# Nanobody substitutions against a DUF4313 protein

A phenylalanine in a loop marked the site on the target, the DUF4313 domain-containing protein from Anaerobutyricum hallii, where it met both the framework and CDR2 of a 117-residue nanobody. Every structure and outcome here reflects a computed view of the interface, not a laboratory measurement.

Target sequence: MNNKFTYTFLGNQYVLEIYKTSYINNGNLAISAVISETQESFDILTVNVDDLPYGMACLDTNNLPGIYEALMEAGLIYETGFTMKSGFNTYPVALFNVDELPELEVQN

Starting nanobody: QVQLVESGGGLVQPGGSLRLSCAASRSIDGIYLIGWYRQAPGKERESVASHFIDDYTMYADSVKGRFTISRDNAKNTVYLQMNSLKPEDTAVYYCTTIDPSRGRQSWGQGTQVTVSS

The two are predicted to dock like this:
Amino acid sequence: MNNKFTYTFLGNQYVLEIYKTSYINNGNLAISAVISETQESFDILTVNVDDLPYGMACLDTNNLPGIYEALMEAGLIYETGFTMKSGFNTYPVALFNVDELPELEVQN
Amino acid sequence: QVQLVESGGGLVQPGGSLRLSCAASRSIDGIYLIGWYRQAPGKERESVASHFIDDYTMYADSVKGRFTISRDNAKNTVYLQMNSLKPEDTAVYYCTTIDPSRGRQSWGQGTQVTVSS
Repeated sequence: MNNKFTYTFLGNQYVLEIYKTSYINNGNLAISAVISETQESFDILTVNVDDLPYGMACLDTNNLPGIYEALMEAGLIYETGFTMKSGFNTYPVALFNVDELPELEVQN
Repeated sequence: QVQLVESGGGLVQPGGSLRLSCAASRSIDGIYLIGWYRQAPGKERESVASHFIDDYTMYADSVKGRFTISRDNAKNTVYLQMNSLKPEDTAVYYCTTIDPSRGRQSWGQGTQVTVSS
């Protein structure tokens, strides 16, 4: 299944793979990205702002410019049209097709 | 493919109420998101209210306290109760569904709401 997308960050182009996991404190969906070629961790793409239903998550557009657009272009998220605020930042709420995403495996 | 048919739009005076309905061609039980968008002339489409699979709802700030979304799975219908209507609520209102298992979003044809003296 497709869990890959192309993302340009600080002038470098990455092919990223996304995996689902959860935030410990409230069980919210968390989306972890790894660099496809190296399997090294890239970043957590989500921000844990407030409780959301399963499958929805705030995207860290503040620290990851263009990440929302990159995920949309890859067909990995659906627009909900809503945002959440935390401090001075506003984060878009996106819907992931979590049934099509692999779980993040814990590594030794 | 889900077909969506909106109804209940019309002309209403400021302060009035309308109830929009969105009838789906098949079961909406298990559809993740059903919601209402609106588009006024010369503006981009904006989310108004959405009802999610676990009874979670979200509203645009501009309509909170005035609009209420509800879902009737037995009738495959979603409602938008619009109270205390203002001229700025004038728009075409669209019903939409998102079903991640199909990788698609469906839209209705829209229903016109006009709030004018």

Numbering runs sequentially along each chain, not by an antibody scheme. At the start, binder S47, S50 and M58 lay against that phenylalanine, target F82, while binder Y37 and S47 hydrogen-bonded to the backbone of target T80. CDR1 and CDR2 reached the patch around target P53 and M56, and CDR3 covered target Y78, L95 and N97.

## Design 1: G103K

With G103K in CDR3, the binder was predicted to bind the target more readily. The glycine had only grazed target Y78, whereas the lysine formed a salt bridge with target E100. Binder I98 lost its packing against target L95, but placing a long, positive side chain beside an acidic loop residue apparently outweighed that. This design became the running best.

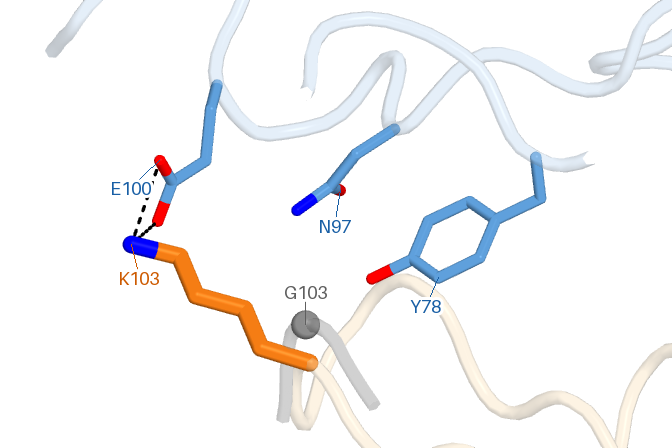
G103K near target Y78, N97 and E100, with the old side chain gray, the new one orange and target residues blue. Each close-up shows one of several predicted models, with close polar atoms joined by dashes; some don't hold up in repeat predictions, and the text doesn't count them.

## Design 2: Y32K/P100L/Q105R

The substitutions Y32K/P100L/Q105R were made together, and predicted binding improved. In CDR1, K32 kept the tyrosine's contact with target L95 but gave up packing on target Y54 and M56 and hydrogen bonds to the target backbone at P53 and Y54. In CDR3, L100 preserved the proline's contacts with target Y78, L95 and N97, and R105 gained a hydrogen bond to the backbone of target E79. Binder I98 also regained target L95.

The CDR3 gains may have paid for the CDR1 losses, though no single substitution could be credited. All three were carried forward.

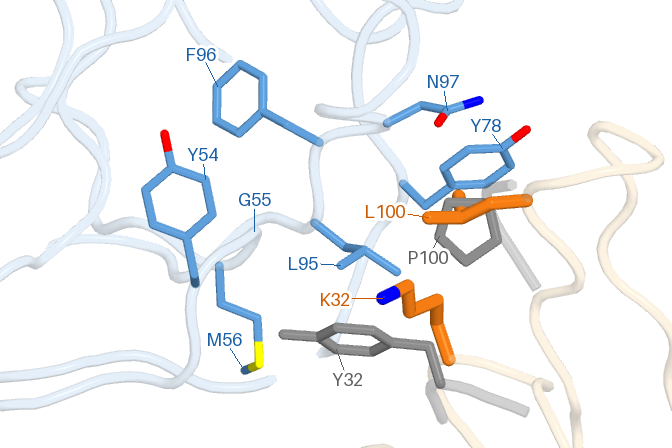
P100L and Y32K with target Y54, M56, Y78, L95 and N97.

## Design 3: R104T

As for R104T in CDR3, the modelled binder held the target much like the running best. Arginine and threonine each only brushed target Y78, so there was probably little to lose by shortening the side chain and removing its charge. The substitution was not kept.

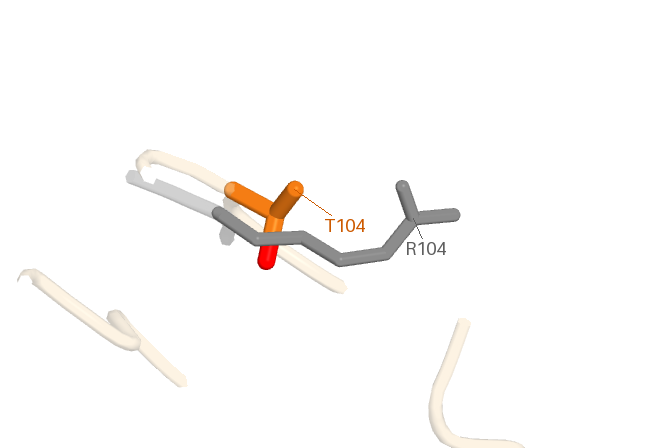
R104T, with no target residue near enough to be drawn.

## Design 4: Y56L

Carrying Y56L in CDR2, the binder was expected to bind less readily. The tyrosine had rested on target L52 and P53, and leucine reached only the proline. Binder L33 also lost target T80, although binder K32 and Y37 gained hydrogen bonds to the target backbone at Y54 and G81, respectively. A broad ring probably covered this loop better than a branched chain. Binder Y56 stayed.

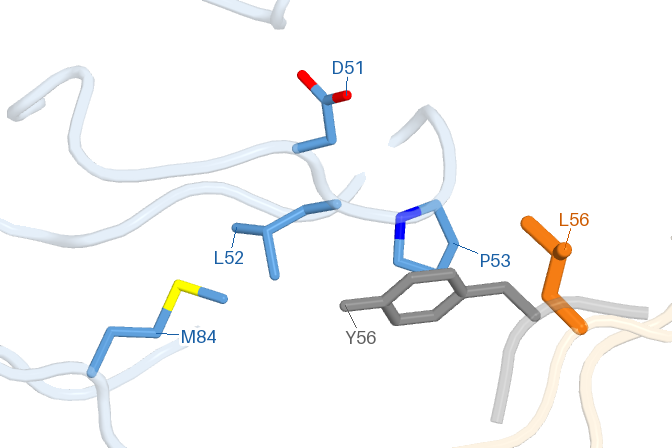
Y56L beside target D51, L52, P53 and M84.

## Design 5: F52A

F52A was introduced in CDR2, and the outcome was a decline in predicted binding. The phenylalanine had packed against target M56, while alanine scarcely reached target P53 or M56. Cutting the side chain to a methyl group likely left this nonpolar patch poorly covered. The running best was unchanged.

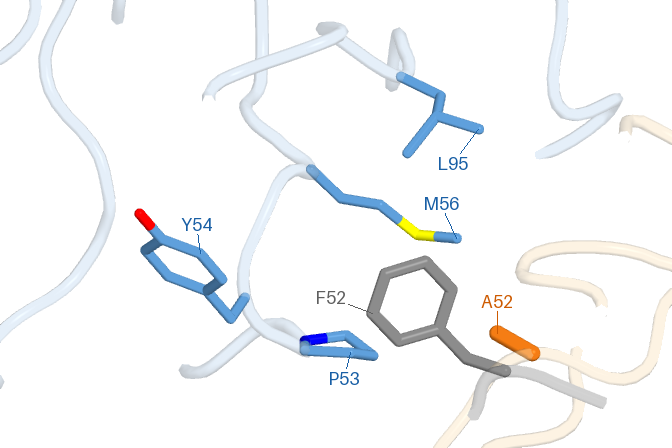
F52A with target P53, Y54, M56 and L95.

## Design 6: F52I

In the case of F52I, the binder was predicted to bind more tightly. Isoleucine kept the contact with target M56 and added target T80 and F82. Next door, binder I53 gained packing on target P53, G55 and L95. The compact, branched side chain seemed to fit better than the ring, letting CDR2 settle against the target while supplying bulk that alanine lacked. This became the running best.

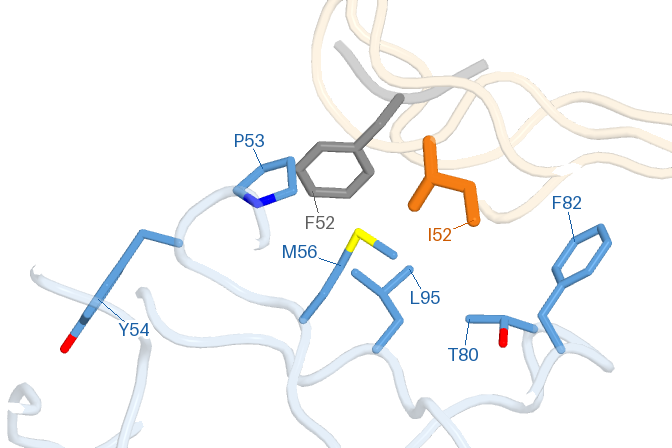
F52I among target P53, Y54, M56, T80, F82 and L95.

## Design 7: I52F/I98W/K103S

With I52F/I98W/K103S, the binder was computed to bind far less readily. Restoring phenylalanine at binder position 52 cost the contacts with target T80 and F82, and binder L33 and I53 lost packing too. In CDR3, W98 kept target Y78 but exchanged target L95 for packing and a hydrogen bond to the backbone at target E79. Binder S103 hydrogen-bonded to target Y78 in place of the salt bridge to target E100.

Undoing two earlier gains plausibly explained much of the drop, leaving the tryptophan's own effect unknown. The design was dropped.

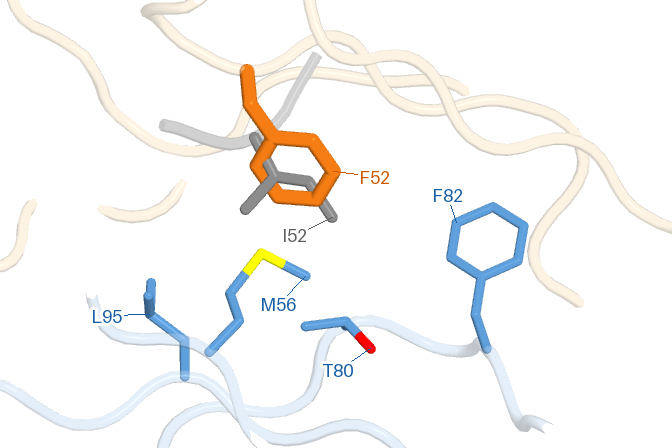
I52F with target M56, T80, F82 and L95.

## Design 8: I52T/K103F/R105F

The binder received I52T/K103F/R105F, and predicted binding fell sharply. The complex could not be modelled with confidence, so there were no new contacts to interpret. In the running best, binder I52 sat on a largely nonpolar patch, while binder K103 and R105 formed salt bridges with target E100 and E79, respectively. Making the first more polar and removing both charges may have been too much at once. None was kept.

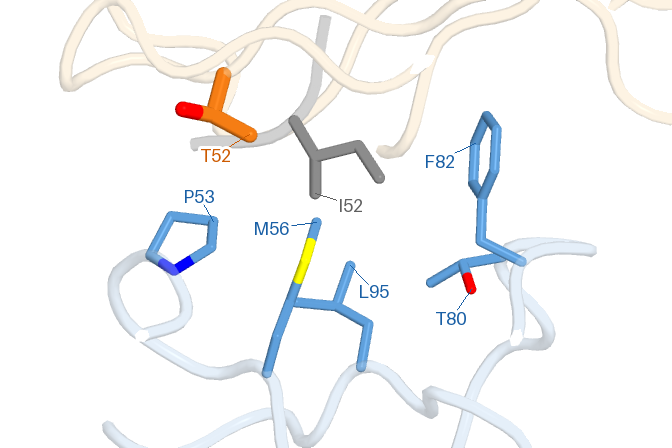
I52T with target P53, M56, T80, F82 and L95.

## Design 9: I53L

For I53L in CDR2, modelled binding was about that of the running best. Leucine lay against target P53, G55, M56 and L95 just as isoleucine had, suggesting that this surface accepted either branching pattern in a nonpolar side chain of that size. Isoleucine was retained.

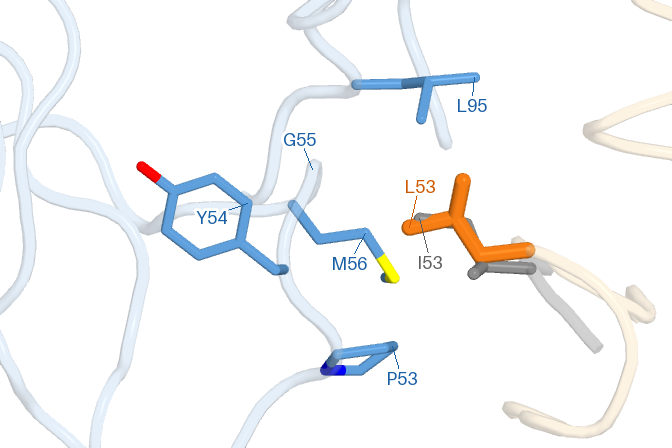
I53L against target P53, Y54, G55, M56 and L95.

## Design 10: R104D

Bearing R104D, the binder was predicted to bind about as before. Aspartate, like arginine, made only glancing contact with target Y78. That even a charge reversal mattered so little suggested this side chain lay outside the charge pairing of its CDR3 neighbours. The running best stood.

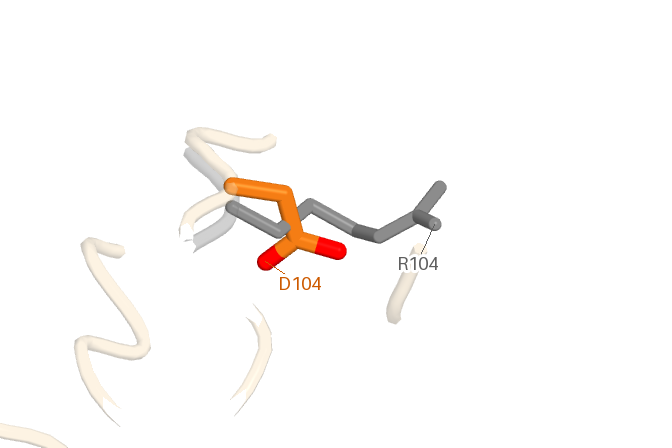
R104D, with no target residue within drawing range.

## Design 11: L100S

L100S was made in CDR3, and computed binding declined. Leucine had packed against target Y78, L95 and N97, with a backbone hydrogen bond to the last, whereas serine held no lasting contact. Binder I98 lost target L95, which binder I52 picked up, and binder R105 lost its salt bridge to target E79. A small polar residue probably could not seat the loop as leucine or proline had. Leucine stayed.

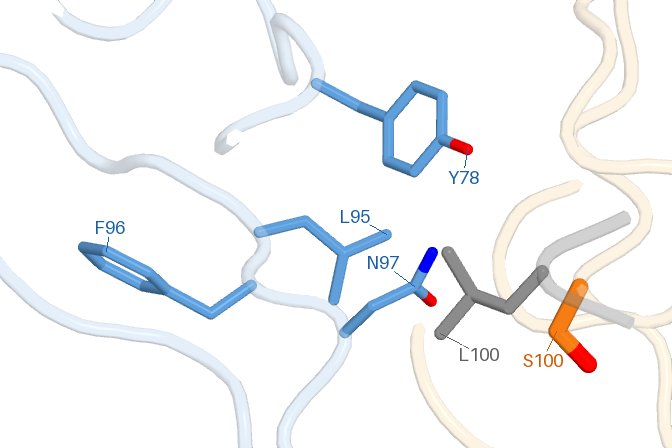
L100S with target Y78, L95, F96 and N97.

## Design 12: Y56I

As for Y56I, the binder was expected to bind far more loosely. The tyrosine by now spanned target L52, P53 and M56, and isoleucine touched only the proline. Binder Y37 lost its hydrogen bond to target E79, binder I52 lost target T80, and binder I53 lost target P53. New contacts from binder K32 and I52 evidently did not compensate.

Like leucine, isoleucine lacked the flat ring, and its branch near the backbone may also have disturbed CDR2. It was discarded.

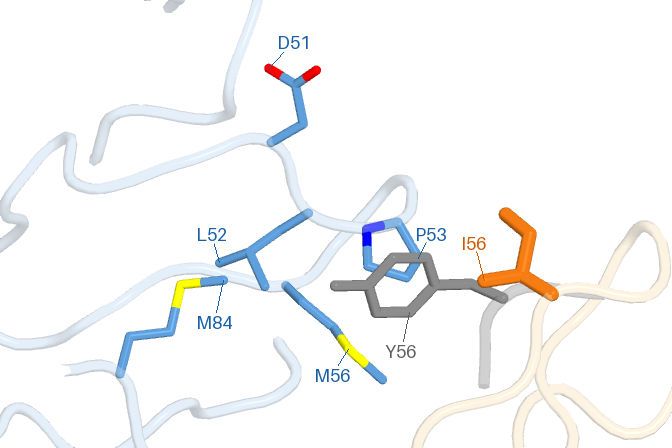
Y56I beside target D51, L52, P53, M56 and M84.

## Design 13: R104I

With R104I, predicted binding remained much as it was. The arginine's faint touch on target Y78 gave way to no persistent contact, so a hydrophobic side chain apparently found nothing to pack against here. The substitution was not carried forward.

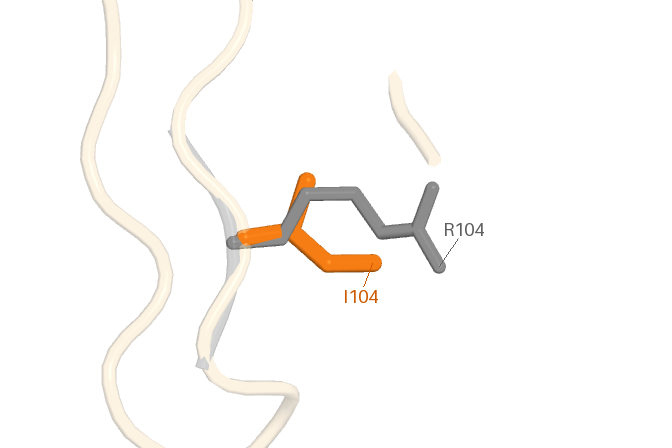
R104I, with no target residue close enough to appear.

## Design 14: K103Y

The substitution K103Y brought a decline in predicted binding. Tyrosine lay against target M1 instead of pairing with target E100. Target E79 also lost its hydrogen bond from binder Y37 and its salt bridge with binder R105. The result suggested that lysine's value lay in its charge, which a large neutral side chain could not replace. Lysine was kept.

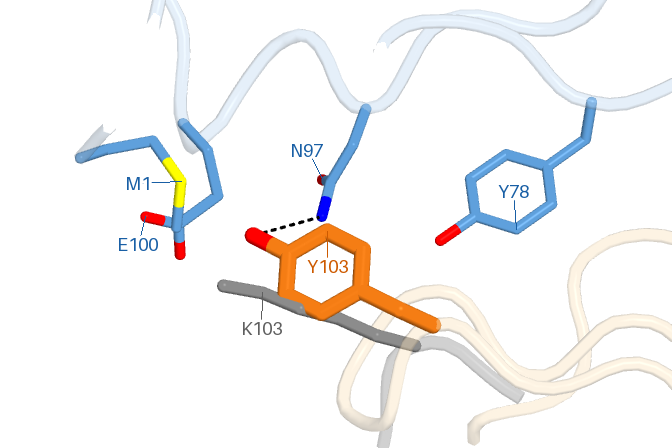
K103Y with target M1, Y78, N97 and E100.

## Design 15: R105M

In the case of R105M, the modelled binder bound far more loosely. Methionine still touched target E79 but made neither the salt bridge nor the hydrogen bond to its backbone. Binder L100 also lost its backbone hydrogen bond to target N97. Since methionine is likewise long and flexible, arginine's charged, hydrogen-donating tip was probably what secured this part of CDR3. Arginine stayed.

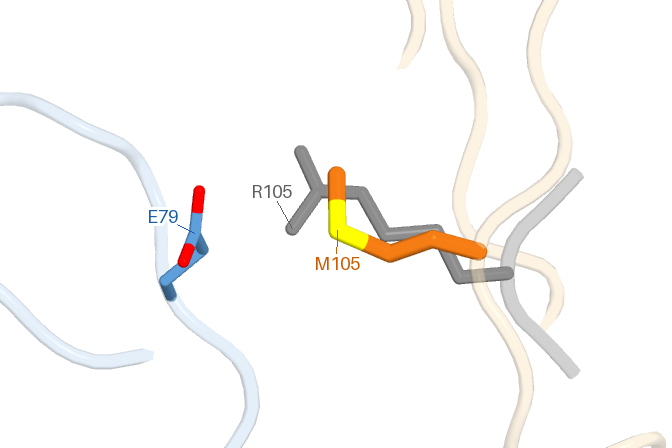
R105M next to target E79.

## Design 16: Y56F

Carrying Y56F, the binder was predicted to bind about as readily as the running best. Phenylalanine preserved the packing on target L52, P53 and M56. Taken with the leucine and isoleucine results, this pointed to the aromatic ring as the useful part of the tyrosine, with the hydroxyl dispensable. The running best did not change.

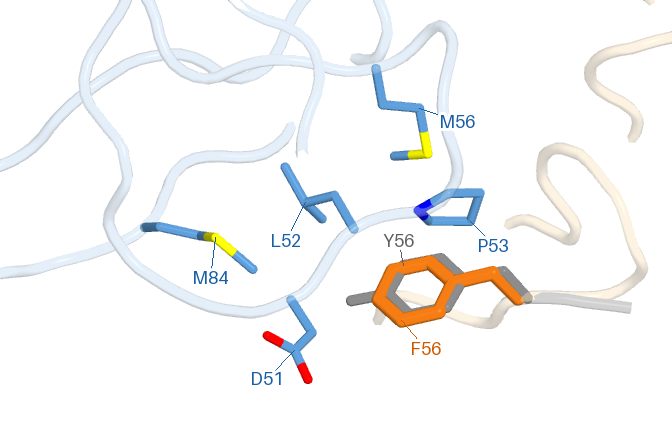
Y56F beside target D51, L52, P53, M56 and M84.

## Design 17: I52V/K103N/R105N

I52V/K103N/R105N were introduced together, and the outcome was a steep decline in computed binding. Valine kept target M56 but fell short of target T80 and F82. Binder N103 traded the salt bridge for a hydrogen bond to target Y78, and binder N105 made no stable contact. Binder L100 lost its backbone hydrogen bond to target N97, while binder M58 gained packing on target M56.

Short, neutral asparagines seemed poor partners for the target's glutamates, though their effect could not be separated from the valine's. The design was set aside.

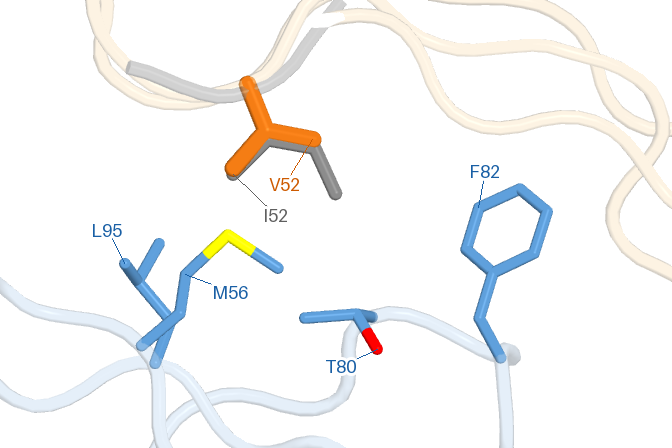
I52V with target M56, T80, F82 and L95.

## Design 18: I53L/S101R/R104T

For I53L/S101R/R104T, expected binding was about level with the running best. Binder L53 again matched the isoleucine's packing on target P53, G55, M56 and L95. In CDR3, neither serine nor arginine at position 101 engaged the target steadily, and T104 only skimmed target Y78. A new positive charge apparently offered little without a partner. None was adopted.

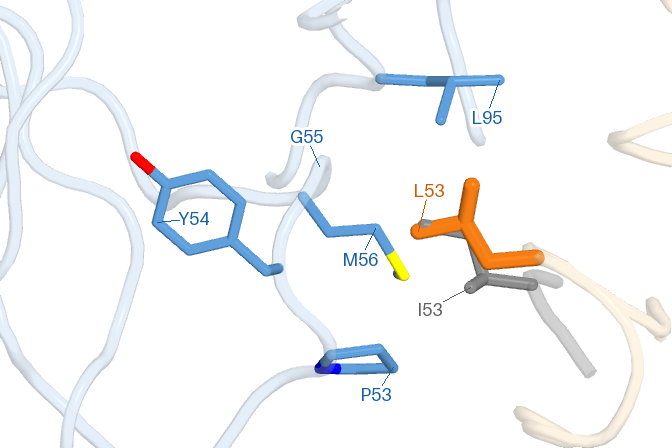
I53L with target P53, Y54, G55, M56 and L95.

## Final design: Y32K/F52I/P100L/G103K/Q105R

Design 6 was the best overall, combining F52I with the substitutions from designs 1 and 2. It was predicted to bind far better than the starting nanobody, and its interface was modelled with confidence.

Final sequence: QVQLVESGGGLVQPGGSLRLSCAASRSIDGIKLIGWYRQAPGKERESVASHIIDDYTMYADSVKGRFTISRDNAKNTVYLQMNSLKPEDTAVYYCTTIDLSRKRRSWGQGTQVTVSS

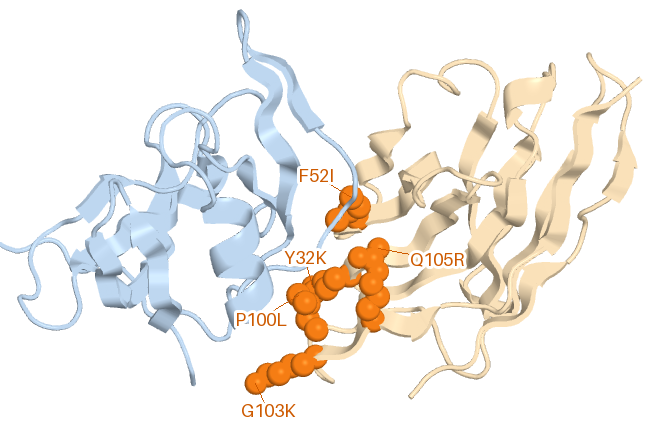
The whole final complex, with the target pale blue, the binder pale orange and side chains that differ from the start as orange spheres.

## What the target wanted from a binder

In CDR2, the predictions favored nonpolar side chains of particular shapes. Isoleucine at position 52 spanned target M56, T80 and F82, and outdid phenylalanine, which in turn outdid alanine. Position 53 took isoleucine or leucine against target P53, G55, M56 and L95. Position 56 called for an aromatic ring, tyrosine or phenylalanine, over target L52, P53 and M56.

In CDR3, they favored a nonpolar anchor with positive charges nearby: binder L100 on target Y78, L95 and N97, binder K103 paired with target E100, and binder R105 holding both the side chain and backbone of target E79. Binder position 104 tolerated every replacement tried, and position 101 appeared permissive in its one combined test.

Binder L33, Y37, S47, S50 and M58 covered the target loop from E79 to F82 but were never varied, and binder positions 32 and 98 were never varied alone, so their preferences remained open. The predictions argued against shrinking binder position 52 to alanine, replacing the ring at 56 with a branched aliphatic chain, putting a small polar residue at 100, or removing the positive charge at 103 or 105.